Designing an antibody Fv against an EexN family lipoprotein

The target is an EexN family lipoprotein from Enterobacteriaceae, possibly a single domain of it.

Target sequence: MKSLKYILMGITVLTAAACNAEPEVKTAEWYMQHHDEVLAKYKECKAAQDNSYGGTGYSDDCKNVLKASNQIKDPDFIKALNKVRLEYAKEILNK

Starting VH and VL, each numbered sequentially: VH: EVQLVESGGGLVKPGGSLKLSCAASGFTFSDRVMSWVRQSPEKRLEWVAEVSPDGSSTYYPDTLTGRFTISRDNAKNTLYLEMTSLRSEDTAMYYCASVYRLNVYWGQGTLVTVSA VL: DIVMTQSPSSLAVSVGEKVTMSCRSSQSLSEYQNGWSSLAWFQQKPGQSPKMLIYWSSFRLSGVPDRFTGSGSGTDFTLTISSVQAEDLAVYYCKQGYDPPTFGGGTKLEIK

Predicted structure:
Amino acid sequence: MKSLKYILMGITVLTAAACNAEPEVKTAEWYMQHHDEVLAKYKECKAAQDNSYGGTGYSDDCKNVLKASNQIKDPDFIKALNKVRLEYAKEILNK
Amino acid sequence: EVQLVESGGGLVKPGGSLKLSCAASGFTFSDRVMSWVRQSPEKRLEWVAEVSPDGSSTYYPDTLTGRFTISRDNAKNTLYLEMTSLRSEDTAMYYCASVYRLNVYWGQGTLVTVSA
Amino acid sequence: DIVMTQSPSSLAVSVGEKVTMSCRSSQSLSEYQNGWSSLAWFQQKPGQSPKMLIYWSSFRLSGVPDRFTGSGSGTDFTLTISSVQAEDLAVYYCKQGYDPPTFGGGTKLEIK
């Protein structure tokens, strides 16, 4: 079952399951250790949050990305994130 | 020219039930998260419920869970709020709301009065 | 839940005066130090539904007069009207947009 979100299966079932596997679900704790992934997904996830009134009608992956973005204290990450935030703001305002 | 028009409010006794509707036009309804927000007679604003664009996920504050149900019919561009076990503190103007390009659009509201 | 506290609860001013009103959150709303928190200001004129003026603490929506300025970060936010006009008579609400969203109690602005 390790690295699979679903029930493990025998050799024959593994070949079929591998063709249809869903993406691995990443936790907020995982994102805390993978800063480049947070930076890469920030704009998409922030847009999804901003299109939700209560901030609840978007994916759990994006909730974890945004949670990590608020908790990471590394100064180099914060500088990089601020640049991404400015790019996002310009994109929205130019619309 | 986003338009949201609520209906279905009225006077109801405590313990009663009511189903509100919100007719939407001027945007692609099935692409939007939709919400209900209420305003008490004391003018306090409170978020009540939210539903995902396809209707598959619903969200409520803990204090309202089990009593209120948000739903949507994307074929009819209509949002619903079913309220049960109503209490006097549920008396409020109920607004339908939608977010678009960071703006929040509100209907005119429908009044619900819960009184013996 | 994040509690939003507004002050004053009401005030009355003359046309042309500067007005400042406060919104404080029970938890920090900062995503980074530039103050682009999910904090919005709404105006509700008598008999009308609320209308958003400011998003991300300081960004004016299109069509909102530039006399309205939002500022602040962390837990302390301010809406300022630099020269109040008669049509600004309204209740002003702040709202945080995190899960779950919550509103302040409002500041009622009256025109003398």

Every structure and outcome here comes from computation, and no affinity has been measured.

Once VL P100N/P101A is in the sequence, predicted affinity is higher, and this design becomes the running best. In CDR-L3, Pro100 has no steady contact, while Pro101 rests against target Gly54. Asn100 now reaches target Thr56, and Ala101 adds a backbone-to-backbone hydrogen bond with Gly54. Proline lacks a backbone NH, so replacing it plausibly lets the loops pair, though the two changes share the credit. Nearby, the VL Tyr98 backbone gains a hydrogen bond to target Tyr58.

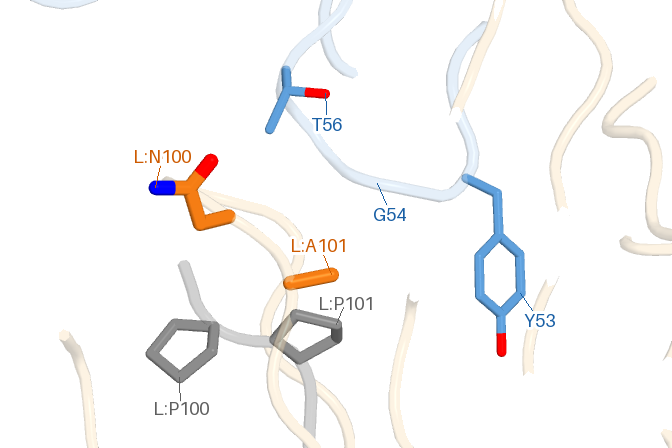
VL P100N/P101A beside target Tyr53, Gly54 and Thr56, with old side chains gray, new ones orange and target residues blue. These views use one predicted model apiece and draw its polar contacts as dashes; the text goes by what most predictions agree on, which may be fewer bonds.

VL Y32F/S38G is expected to impair binding, so the running best stands. In CDR-L1, Tyr32 lies against target Gln71 and Lys73 and hydrogen bonds to the lysine, whereas Phe32 only grazes target Asn70. Gly38 gives up the contact Ser38 makes with target Gln49. Either the missing tyrosine hydroxyl or the more flexible glycine could be responsible.

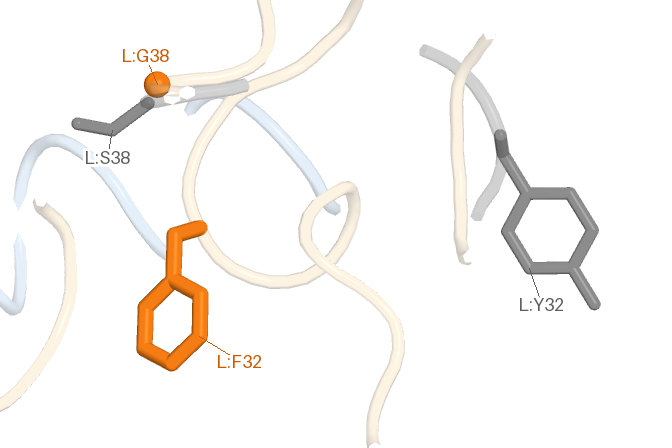
VL Y32F/S38G, with the old binder overlaid on the new pose.

VH S35V/L102K, compared with the running best, produces looser predicted binding and is dropped. Position 35 in CDR-H1 touches target Tyr53 as either serine or valine. In CDR-H3, Leu102 contacts target Asp50, Ile92 and Leu93; Lys102 forms a salt bridge with Asp50 but loses Leu93. The charge may be a poor trade for hydrophobic packing, although Val35 could also disturb the Tyr53 pocket, where VH Trp106 loses contact.

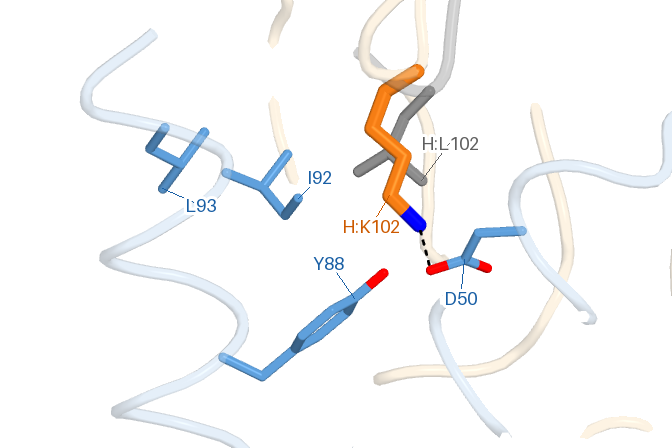
VH L102K with target Asp50, Tyr88, Ile92 and Leu93.

For VH R101E/VL S30N, predicted affinity is compromised, and neither change is kept. Arg101 in CDR-H3 lies along target Lys95. Glutamate might seem a better partner for lysine, yet it hardly reaches it and forms no salt bridge. In CDR-L1, Ser30 brushes target Asn70, while Asn30 has no steady partner. VL Asp99 also loses its salt bridge to target Lys63, so the cost may be spread widely.

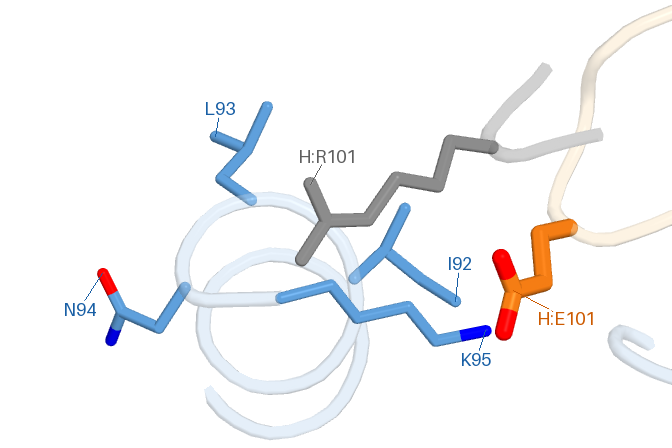
VH R101E near target Ile92, Leu93, Asn94 and Lys95.

After VH V33L, the binder is predicted to bind tighter, and it becomes the running best. Val33 in CDR-H1 only skims target Asn51 and Ser52, while the longer leucine settles against Asn51. The extra carbon appears to close a gap. Elsewhere, VH Ala97 now meets target Tyr53, and VL Glu31 and Tyr32 meet target Asn70.

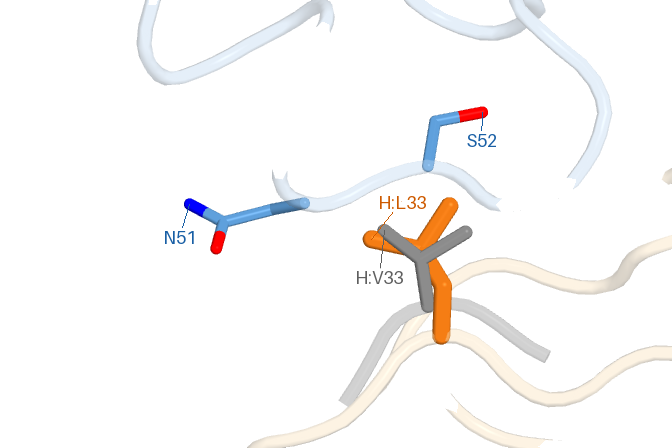
VH V33L beside target Asn51 and Ser52.

Once VH E50S is in the sequence, predicted affinity is far lower, and the change is discarded. Glu50 in CDR-H2 hydrogen bonds to target Ser52 and Thr56 and to the backbone of Tyr53 and Gly54. Serine is too short to replace this network and merely brushes Ser52 and Gly55. VH Ser35 and Ala97 also lose Tyr53, suggesting that the carboxylate holds this flexible target loop in its pocket.

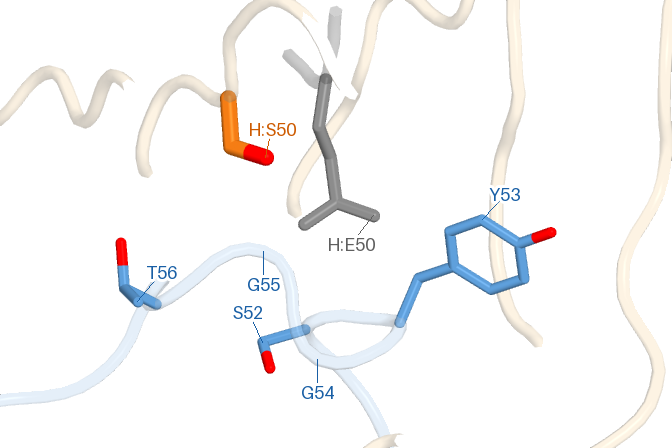
VH E50S against the target loop from Ser52 to Thr56.

VL Y55R is predicted to weaken binding and is not carried forward. The framework tyrosine has only a glancing contact with target Leu93. Arginine makes a salt bridge with target Asp50, but VH Leu102 loses its contact with that aspartate. As with VH Lys102, the new ion pair brings no net gain, perhaps because it disrupts packing or is costly to strip of water.

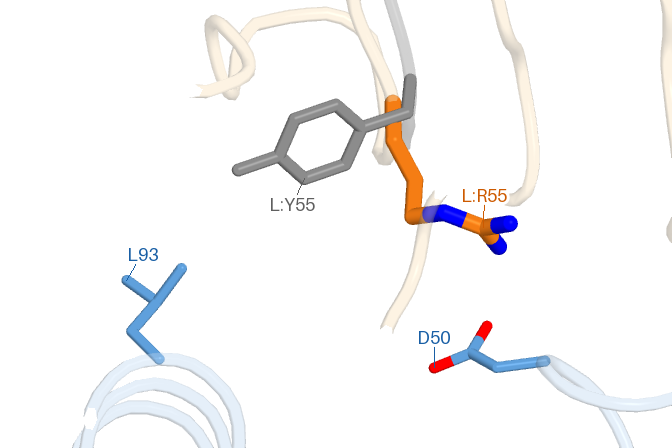
VL Y55R with target Asp50 and Leu93.

Against the running best, VL Y98K gives looser modelled binding and is set aside. Tyr98 in CDR-L3 hydrogen bonds through its backbone to target Tyr58; lysine loses this bond and only grazes target Gly55. VH Glu50 also loses its bonds to target Gly54 and Thr56. Since lysine offers the same backbone, the aromatic ring presumably helps position the loop.

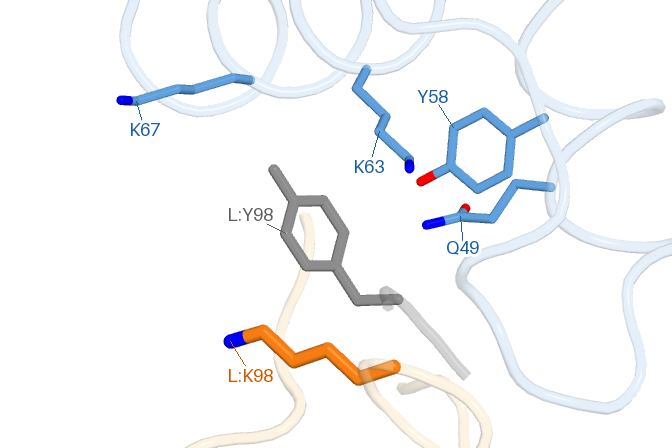
VL Y98K among target Gln49, Tyr58, Lys63 and Lys67.

With VL S38P, predicted affinity is essentially unaltered, and the running best keeps its serine. Both residues sit against target Gln49, and no other contact shifts. This CDR-L1 position apparently needs no hydroxyl and accepts a compact ring.

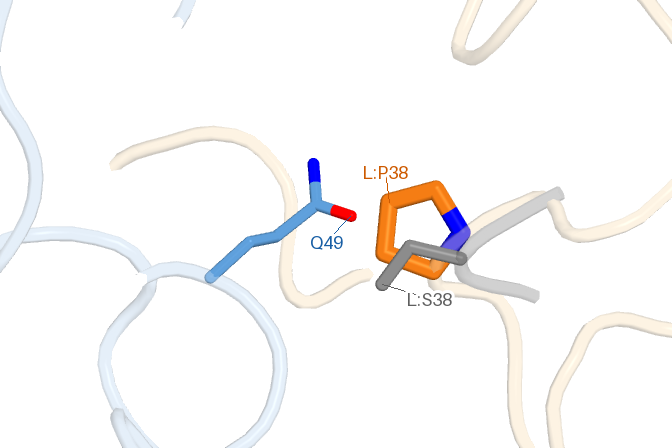
VL S38P beside target Gln49.

After VH V104T/VL W36Y, the binder is expected to bind more loosely, so the pair is dropped. Position 104 in CDR-H3 contacts target Tyr53 as either valine or the similarly shaped threonine. In CDR-L1, Tyr36 keeps the backbone hydrogen bond to target Lys46 and the packing against Arg85, but loses the contact Trp36 makes with Ala89. The smaller ring may cover this helix less well, though its effect is not isolated.

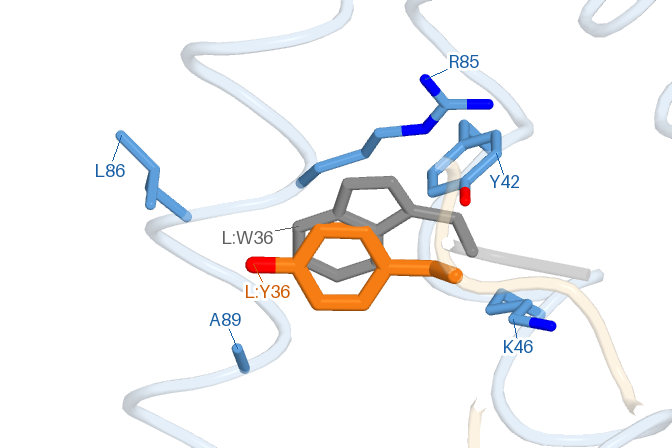
VL W36Y with target Tyr42, Lys46, Arg85, Leu86 and Ala89.

Once VL S30L/N100E is in place, predicted affinity is lower, and the running best stays. In the running best, the Ser30 backbone hydrogen bonds to target Asn70, which Leu30 scarcely touches. Glu100 rests on target Thr56 but lacks the backbone pairing of Asn100 with Gly54. Both changes cost a backbone bond, suggesting that these side chains matter through loop shape.

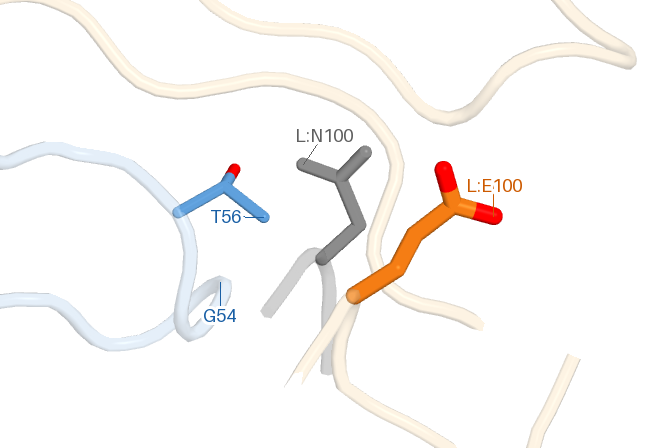
VL N100E near target Gly54 and Thr56.

VL S38Y is expected to impair binding and is left behind. Where serine simply touches target Gln49, tyrosine packs against and hydrogen bonds to both Gln49 and Lys46. However, VL Trp36 and Trp56 lose their contacts with Lys46. Given that proline is tolerated here, the bulky ring seems to displace more valuable interactions than it adds.

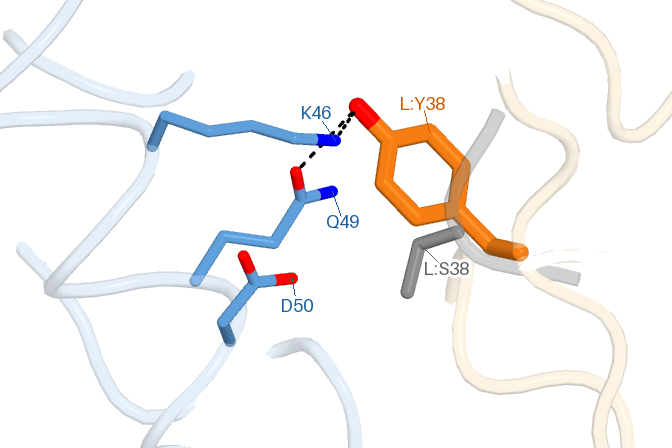
VL S38Y with target Lys46, Gln49 and Asp50.

VH L102N produces looser predicted binding than the running best and is not kept. Asparagine retains the contact with target Asp50 but loses Ile92 and Leu93. It is close to leucine in size but polar, so this single change supports the idea that the patch prefers a hydrophobic partner.

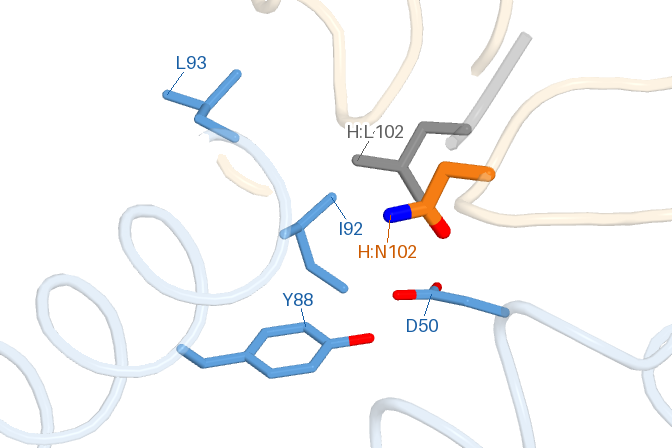
VH L102N with target Asp50, Tyr88, Ile92 and Leu93.

For VH R101L/VL Y32P, predicted affinity is compromised, and both changes are dropped. In the running best, Arg101 hydrogen bonds to the backbone of target Leu93, while Tyr32 packs against target Asn70 and Lys73 and bonds to Asn70 through its own backbone. Neither replacement makes a steady contact. Leucine has no side-chain donor, and proline has neither an aromatic ring nor a backbone NH, so either could explain the loss.

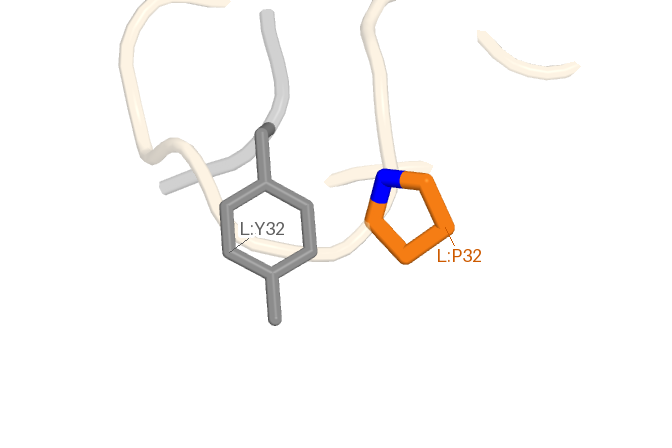
VL Y32P, with the old binder superimposed on the new pose.

After VH V104T/VL L29W, the binder is predicted to bind tighter, and both changes are kept. Thr104 contacts target Tyr53 just as valine does. In CDR-L1, Leu29 only brushes target Asn70, whereas Trp29 bonds to it through its backbone, and VL Glu31 loses its own Asn70 contact. Tryptophan may reshape the loop, but V104T is never tried alone, so its share remains unknown.

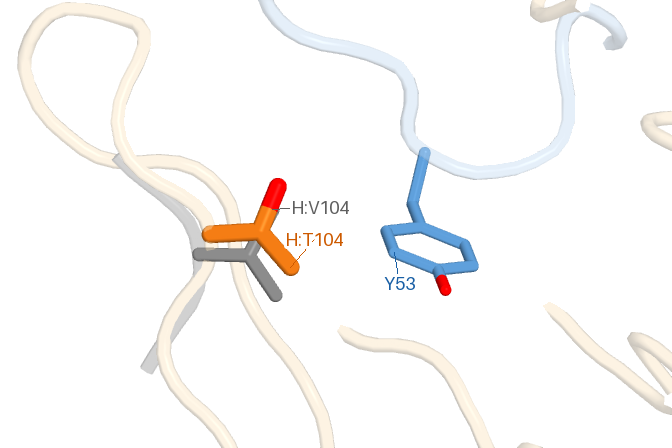
VH V104T beside target Tyr53.

This design is the best overall, carrying VH V33L/V104T and VL L29W/P100N/P101A. It is predicted to bind far better than the starting design, with moderate confidence in the modelled interface.

Final sequences: VH: EVQLVESGGGLVKPGGSLKLSCAASGFTFSDRLMSWVRQSPEKRLEWVAEVSPDGSSTYYPDTLTGRFTISRDNAKNTLYLEMTSLRSEDTAMYYCASVYRLNTYWGQGTLVTVSA VL: DIVMTQSPSSLAVSVGEKVTMSCRSSQSWSEYQNGWSSLAWFQQKPGQSPKMLIYWSSFRLSGVPDRFTGSGSGTDFTLTISSVQAEDLAVYYCKQGYDNATFGGGTKLEIK

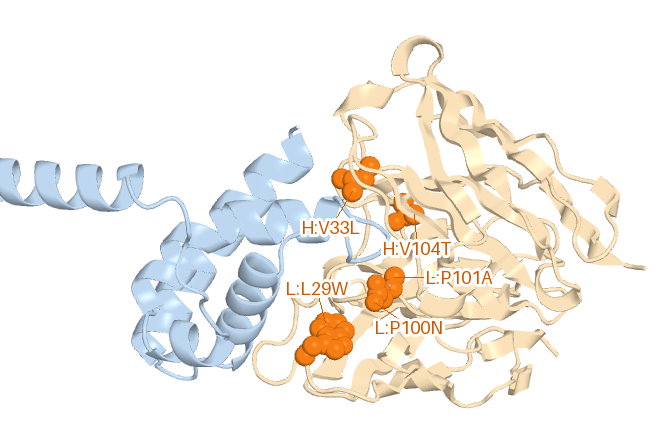
The final complex, with the target pale blue, the binder pale orange and side chains that differ from the start as orange spheres.

The predictions favor a binder that grips the target loop from Asn51 to Tyr58. Target Tyr53 sits in a pocket between the chains, lined by residues including VH Val37, Trp47, Val99 and Trp106 and VL Lys95 and Phe103. Around it, the clearest preference is for the hydrogen-bonding carboxylate of VH Glu50. Leucine at VH 33 and tyrosine at VL 98 are also favored, as is the Asn100/Ala101 pair in VL, whose backbone bonds to target Gly54.

On the target helices, the predictions favor hydrophobic VH Leu102 against Ile92 and Leu93, and a compact residue at VL 38 beside Gln49. Paired changes more tentatively support VH Arg101 at the target's C-terminus, VL Trp36 over Arg85 and Ala89, and VL Trp29, Ser30 and Tyr32 near Asn70. The predictions argue against shortening VH Glu50, making VH 102 polar, crowding VL 38, or adding a positive charge for target Asp50 at the expense of existing packing.